An antibody Fv against Brachionus Replication protein A3

A lysine stood out on one strand of Replication protein A3 from Brachionus, where both the heavy and light chains of the starting antibody Fv met it. All structures and binding outcomes described here were computed, and none came from an assay.

Target sequence: MSESSAYIRVTGKMLDNYRGQNVCLIGKLNKLAGDQMSFEMTTPDEQQILVKLRAPTREMLSDIVEVYGSVDEKGNIVCMNYTTFEPSMYQNLDMDLYNETIRMAHQLPKHYIKA

Starting Fv: VH: QVQLQQSGPGLVKPSGTLSLTCAVSGASRIYLLHWSWVRQSPGRGLEWIGGIELEDKKYYSPSLKSRVTMSVDQPKNQFSLHLTSVTAADTAVYYCARQLVRRVYWGQGTLVTVSS VL: DIQLTQSPSSLSVSVGDRVTITCRASQANRYYLAWYQQKPGKAPKLLLYAASKRASGVPSRFSGSGSGTDFTLTISSLQPEDFATYYCQHNGSFWFFGGGTKVEIK

Backbone model:
Amino acid sequence: MSESSAYIRVTGKMLDNYRGQNVCLIGKLNKLAGDQMSFEMTTPDEQQILVKLRAPTREMLSDIVEVYGSVDEKGNIVCMNYTTFEPSMYQNLDMDLYNETIRMAHQLPKHYIKA
Amino acid sequence: QVQLQQSGPGLVKPSGTLSLTCAVSGASRIYLLHWSWVRQSPGRGLEWIGGIELEDKKYYSPSLKSRVTMSVDQPKNQFSLHLTSVTAADTAVYYCARQLVRRVYWGQGTLVTVSS
Amino acid sequence: DIQLTQSPSSLSVSVGDRVTITCRASQANRYYLAWYQQKPGKAPKLLLYAASKRASGVPSRFSGSGSGTDFTLTISSLQPEDFATYYCQHNGSFWFFGGGTKVEIK
Repeated sequence: MSESSAYIRVTGKMLDNYRGQNVCLIGKLNKLAGDQMSFEMTTPDEQQILVKLRAPTREMLSDIVEVYGSVDEKGNIVCMNYTTFEPSMYQNLDMDLYNETIRMAHQLPKHYIKA
Repeated sequence: QVQLQQSGPGLVKPSGTLSLTCAVSGASRIYLLHWSWVRQSPGRGLEWIGGIELEDKKYYSPSLKSRVTMSVDQPKNQFSLHLTSVTAADTAVYYCARQLVRRVYWGQGTLVTVSS
Repeated sequence: DIQLTQSPSSLSVSVGDRVTITCRASQANRYYLAWYQQKPGKAPKLLLYAASKRASGVPSRFSGSGSGTDFTLTISSLQPEDFATYYCQHNGSFWFFGGGTKVEIK
């Protein structure tokens, strides 16, 4: 018995199309709010995204964050989970390829396996 | 990139109101981002005046709180500072700023002199 | 309210000296603790964030340490361009600045 939530990997520009849905996206941390209940990050496609937390974080967030959550009515992310990565991951990431790969994946039927 | 451009008068009469505006380019949701006003005079060093955080939350320096208001004009992507009942002690260079974890963006600074 | 007390208020030093500046906070979260360098007529420049991490382009001779309420900025070998005033800052919802430390030529 699994309670996994399906999270759709998206770019920052796609978020308006996924309101109310569970998404996964990556970004570079810009700022943790003073009450530690939210943070802002910049996505590989240069969107500034607000991420709302369910509880204050006492952990220092590293520079790179991957967020799993739902898109609210304002286009912000209500976070269920996040993970952090070393900044070198962002140095090595081809941003254009990353964004294009995600866009291409959204154009493919998920249930098709063709021979 | 984020750029901050300040405007407003550099001379204000005693008991008047100091008003400055900071125009922002390179960011699309000004009131969702942390934006602050800082001033500096020779006798006081750097002094934070107040800031705007998420969802238009405003925080004011306790020492200036009774005289300070800030506002956001989202259509113009601008935020403003108003300081009332000014005296010569309010003469300073005023900066708007955006503080991120790894970067701070500063406006160009505005010398405001309080004088008759 | 957070009070930041920097010491010393000024230093008279020579090129090559090791410089240590302290910032004592009444309370602090090290994530919000930053250090700035300021030269006359210029806006402050971010040196360190999260108490110890260097901002982009900041030379490795600048280092920071501390946790809890006591923080230090160290310049391991002072260079001619490092004569300036240094400020600590706590940048949570409210911002607080230390009083500054002027580093001058001996």

Binder residues carry the prefix H: or L: for the heavy or light chain, while target residues, such as that lysine, K31, carry none. Numbering is sequential along each chain. Each step was made on the parent sequence, the best design up to that point, and judged against it.

The first step was H:V101T in CDR-H3, which for this binder was predicted to help binding. The valine had rested against L29, N30 and K31, its backbone hydrogen-bonded to that of N30. Threonine kept the bond but gave up the packing, and H:S28 gained hydrogen bonding to Q48. A hydroxyl may have suited this polar stretch of strand better than a methyl group. The replacement was carried forward.

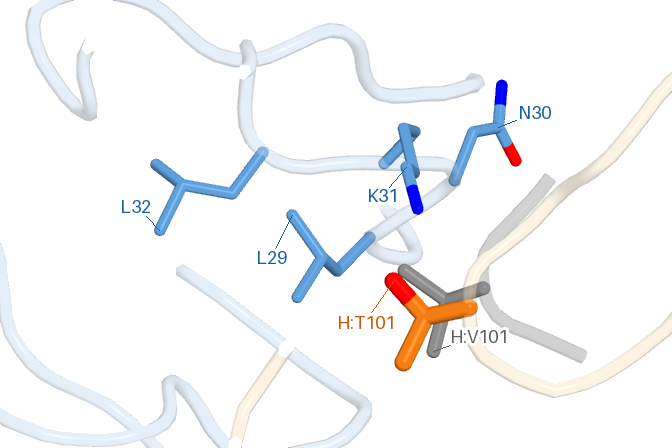
H:V101T is shown beside L29, N30, K31 and L32, with the old side chain gray, the new one orange and the target's residues blue. Each close-up shows one of several predicted models, with close polar atoms joined by dashes; the text goes by what most predictions agree on, which may be fewer bonds.

Given L:S93P in CDR-L3, the model expected diminished binding. Serine had only grazed the loop residues G34 and D35, whereas proline lay against G34. That closer contact did not explain the result, although proline's rigid ring may have constrained the binder's loop. Serine was kept.

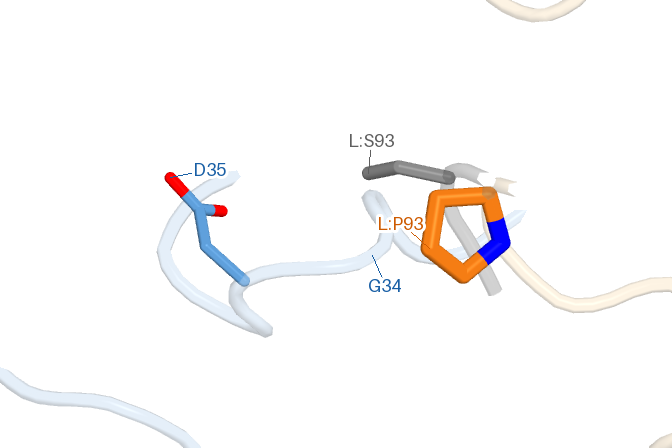
L:S93P is shown near the target's G34 and D35.

Engineered into the parent sequence, L:Y32L in CDR-L1 was predicted to loosen binding to the target. Tyrosine had hydrogen-bonded to the backbone of A33 and leaned on G34, but leucine found no lasting contact. L:Y31 also lost its packing against the target's L32, and L:N91 a hydrogen bond to K31. Leucine probably lacked both the reach and the hydroxyl for this loop, and it was set aside.

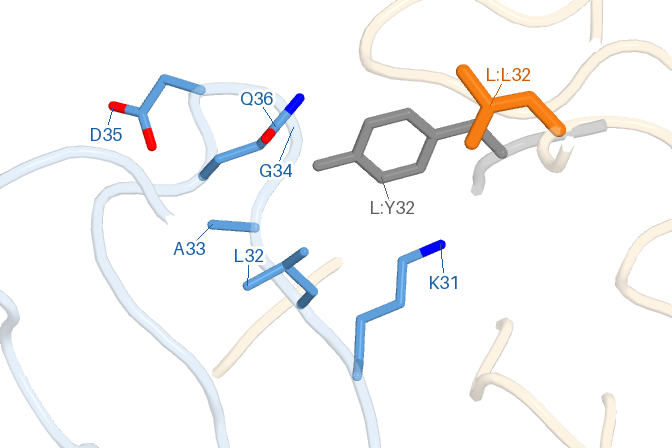
L:Y32L is shown along the target segment from K31 to Q36.

With L:Y31K, next door in CDR-L1, predicted binding weakened. The tyrosine had covered the target's L32 and M60 and hydrogen-bonded to the L32 backbone. Lysine bonded instead to Q36 and the backbone of R58, while L:N91 lost a hydrogen bond to K31. The new polar links apparently did not repay the lost nonpolar contact, and tyrosine stayed.

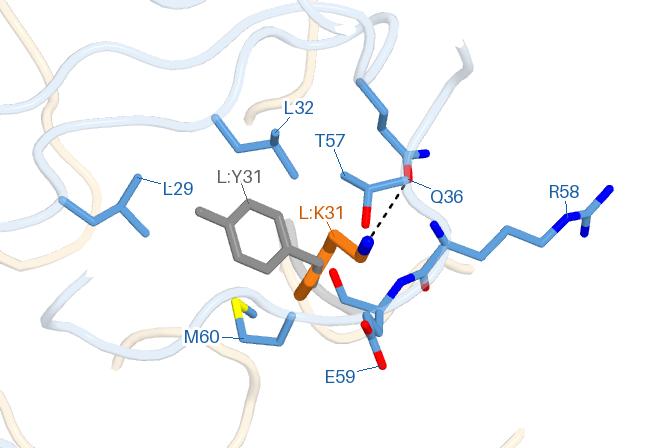
L:Y31K is shown among target residues including L32, Q36, R58 and M60.

For this binder, L:W95Y in CDR-L3 was predicted to help binding. Tryptophan had made no consistent contact, whereas tyrosine lay along K31 and hydrogen-bonded to it. This pairing plausibly explained the gain, since a ring can cover a lysine's hydrocarbon stem while a hydroxyl accepts a bond from its amine. Elsewhere, H:R29 gained a hydrogen bond to N76 and H:L32 reached L50, though H:H34 drew away from K31 and H:E53 from A33. The replacement entered the parent sequence.

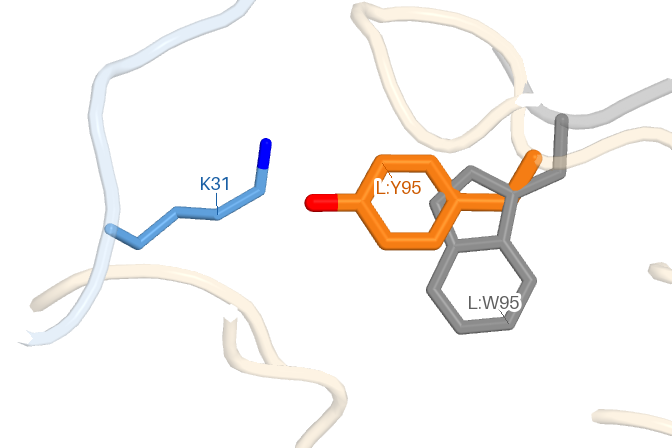
L:W95Y is shown beside the target's K31.

Given H:T101Y, the model expected essentially unaltered binding. In this parent, threonine held the backbone of N30 through both its main chain and its hydroxyl. Tyrosine kept the main-chain bond, spread over target residues L29 to L32 and bonded to the L32 backbone. Losses elsewhere, including H:S28 with Q48 and H:L32 with L50, may have offset the broader footprint. Threonine was retained.

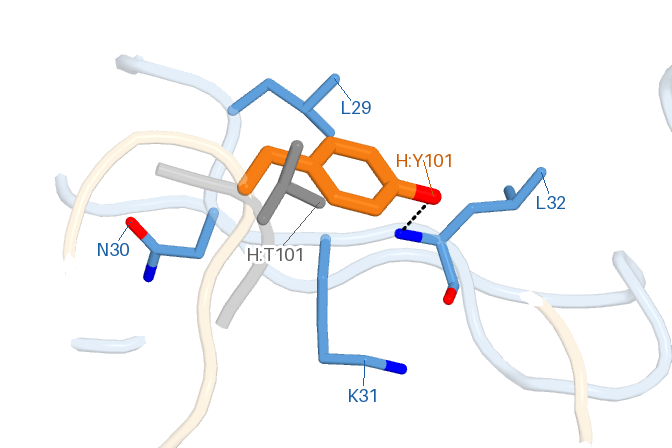
H:T101Y is shown against the target's L29, N30, K31 and L32.

Engineered into the parent sequence, L:S93T was predicted to preserve binding. Threonine, like serine, merely brushed G34 and D35, and the loss of a backbone hydrogen bond from H:S28 to Q48 carried no evident cost. The position seemed to accept either small polar residue, and serine remained.

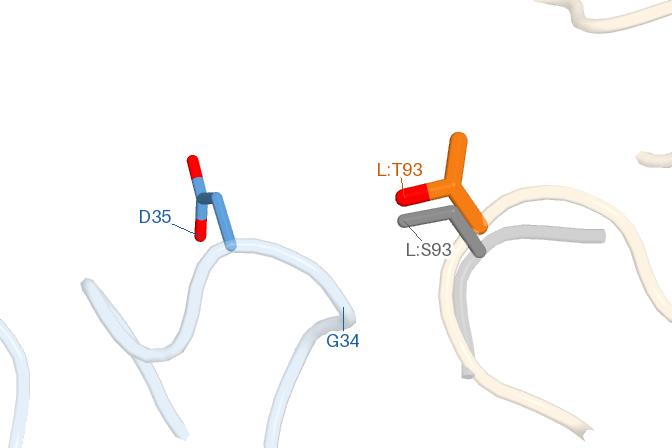
L:S93T is shown near the target's G34 and D35.

With H:S28D, L:Y49H and L:K53F together, predicted binding weakened. In CDR-H1, aspartate kept only a faint contact with Q48, to which the serine's backbone had been hydrogen-bonded. The framework histidine lost the tyrosine's slight touch on D63, and neither residue at L:53, in CDR-L2, engaged the target. Among other changes, L:Y32 lost its bond to A33. The decline could not be assigned to any single replacement, and none was kept.

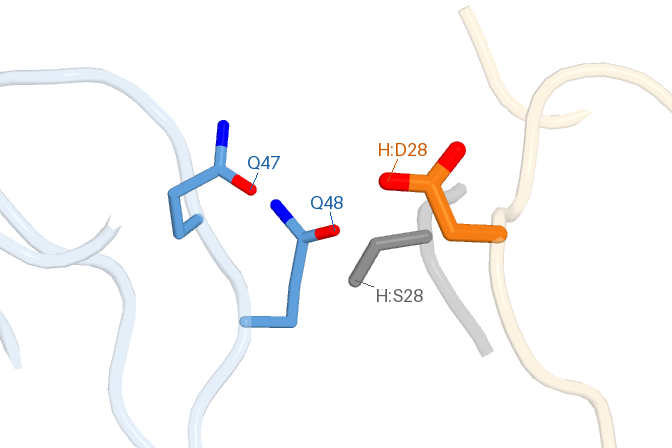
H:S28D is shown beside the target's Q47 and Q48.

For this binder, H:L100A in CDR-H3 was predicted to hinder binding. Alanine still sat against N30, as leucine had, but H:L32 lost its contact with L50. A lone methyl group presumably filled the space less well, and leucine stayed.

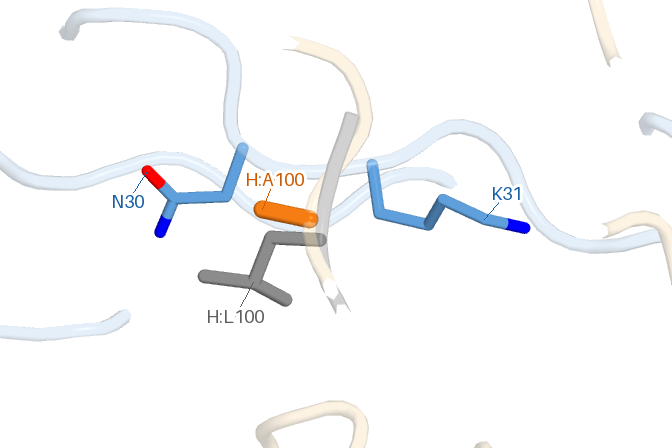
H:L100A is shown beside the target's N30 and K31.

Given H:R98E, also in CDR-H3, the model expected diminished binding. Arginine had formed a salt bridge with E40, while glutamate held no target residue. The hydrogen bonds of H:S28 to Q48 and H:R29 to N76 also disappeared. Replacing the partner of an acid with another acid was the likely cause, and the replacement was dropped.

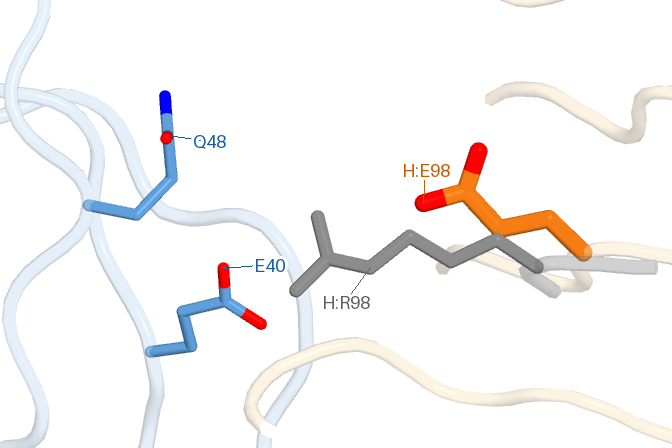
H:R98E is shown with the target's E40 and Q48.

Engineered into the parent sequence, H:L100V was predicted to preserve binding to the target. Valine kept the contact with N30 and added K31, while packing on Q48 passed from H:L32 to H:L33. Set beside the alanine result, this suggested that a branched nonpolar side chain supplied enough bulk. The parent kept its leucine.

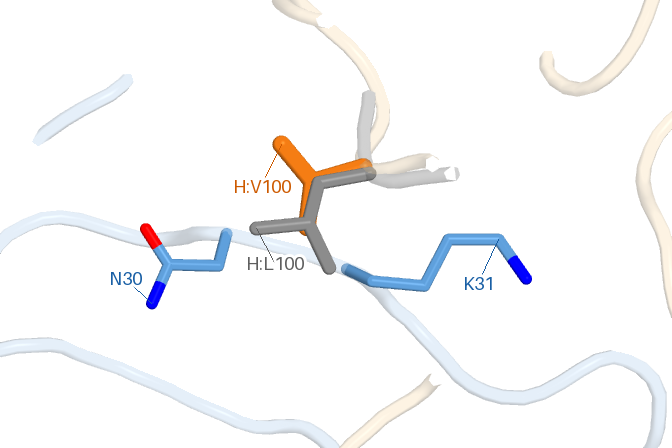
H:L100V is shown beside the target's N30 and K31.

With H:R98Y, L:Y49N and L:S93Y together, predicted binding weakened sharply. The parent residues had supplied the salt bridge to E40 and glancing contacts with D63, G34 and D35. The variant could not be placed reliably on the target, so its contacts could not be read. Removal of the arginine was a reasonable suspect, given H:R98E, but this step did not isolate it. All three were discarded.

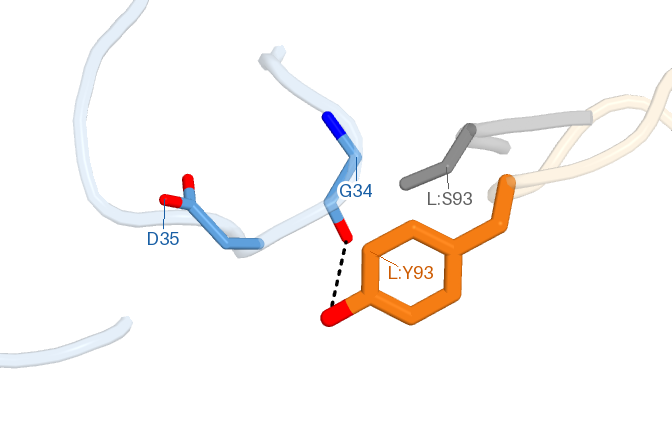
L:S93Y is shown near the target's G34 and D35.

For this binder, the combination of H:L32V, H:W35L and L:Y31Q was predicted to help binding. In CDR-H1, valine kept the leucine's contacts with Q48 and L50 but left E40, and H:35 had no stable target contact before or after. At L:31, glutamine rested on L61 where tyrosine had rested on the target's L32, so unlike lysine it retained a nonpolar partner. H:S28 gained packing on Q47 and a hydrogen bond to the Q48 backbone, and H:L33 moved from K31, A33 and F39 to Q48. A closer fit along that strand may have contributed, though no replacement could be credited alone. All three were carried forward.

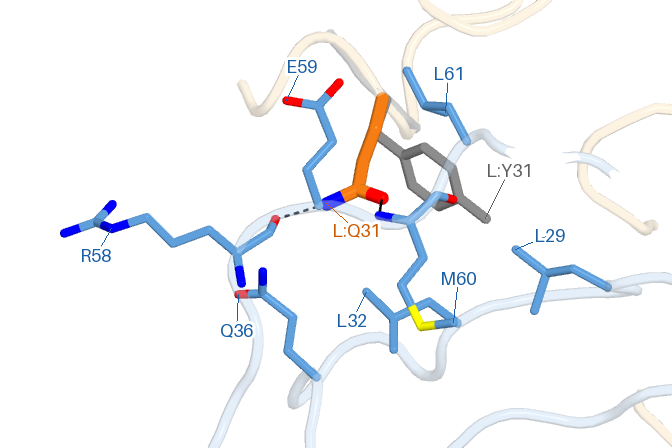
L:Y31Q is shown among target residues including L32, M60 and L61.

Given H:R102N in CDR-H3, the model expected binding to be about the same. Arginine had formed a salt bridge with D63 and a hydrogen bond to the L61 backbone. Asparagine hydrogen-bonded to D63, and the neighbouring H:R103 took up contacts with K28, L29 and N30, perhaps in compensation. Arginine was retained.

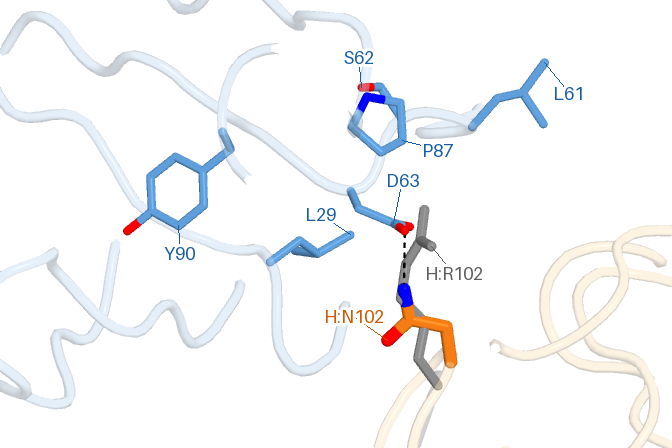
H:R102N is shown with target residues including L61, S62 and D63.

Engineered into the parent sequence, H:L100N was predicted to loosen binding greatly. Asparagine lay against E40 rather than N30, the Fv shifted on the target, and H:S28 lost contacts with Q47 and Q48. Because asparagine is close to leucine in size, and the smaller valine had been tolerated, polarity was the likelier cause. The replacement was rejected.

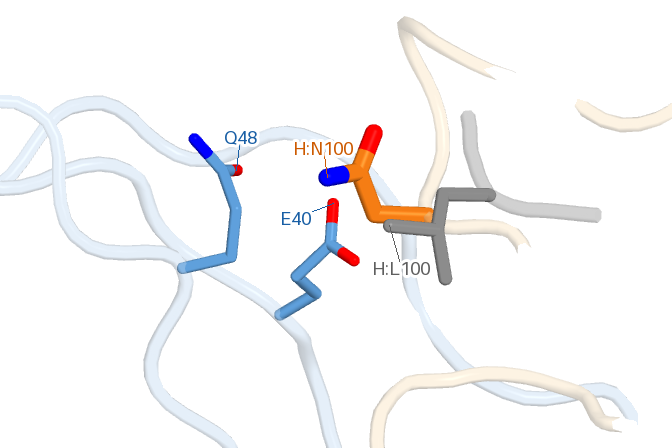
H:L100N is shown with the target's E40 and Q48, the old binder laid onto the new pose.

With L:Y32E, predicted binding weakened. The tyrosine's hydrogen bond to the A33 backbone gave way to a marginal contact with Q36, and the backbone of L:G92 lost its bond to K31. Gains elsewhere, including a salt bridge from H:E55 to K52, evidently fell short. Since neither glutamate nor leucine could stand in, the position appeared to favor a hydroxyl held out on a ring. Tyrosine stayed.

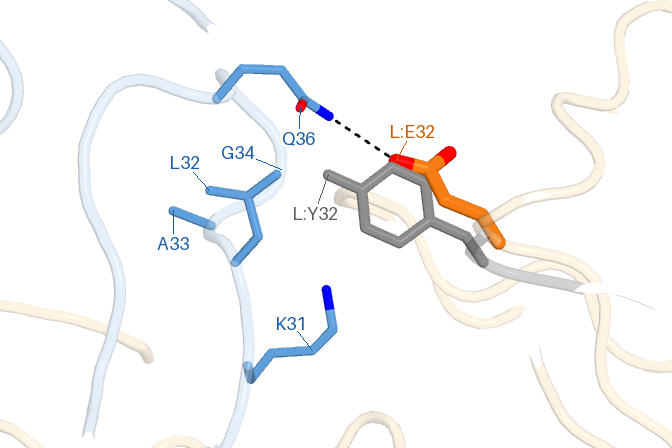
L:Y32E is shown with target residues including K31, A33 and Q36.

The best design overall carried H:L32V, H:W35L, H:V101T, L:Y31Q and L:W95Y. It was predicted to bind far better than the starting Fv, and its interface was modelled with confidence.

Final Fv: VH: QVQLQQSGPGLVKPSGTLSLTCAVSGASRIYVLHLSWVRQSPGRGLEWIGGIELEDKKYYSPSLKSRVTMSVDQPKNQFSLHLTSVTAADTAVYYCARQLTRRVYWGQGTLVTVSS VL: DIQLTQSPSSLSVSVGDRVTITCRASQANRQYLAWYQQKPGKAPKLLLYAASKRASGVPSRFSGSGSGTDFTLTISSLQPEDFATYYCQHNGSFYFFGGGTKVEIK

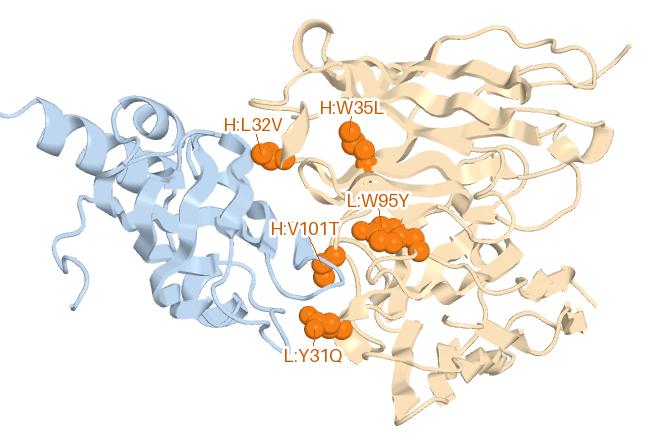
The whole final complex is shown with the target pale blue, the binder pale orange and the side chains that differ from the start as orange spheres.

The predictions favored a binder that gripped the strand bearing N30 and K31 and the loop beyond it. That meant tyrosine at L:95 for K31, tyrosine at L:32 for the A33 backbone, leucine or valine at H:100 against N30, and threonine or tyrosine at H:101. Arginine was favored at H:98, opposite E40, whereas the salt bridge from H:102 to D63 was replaceable. CDR-H1 and CDR-H2 extended the interface over Q48, L50 and K74, although their residues were not tested singly. The choices to avoid were alanine and especially asparagine at H:100, charge reversal at H:98, leucine or glutamate at L:32, lysine at L:31, and proline at L:93, where a small polar side chain sufficed.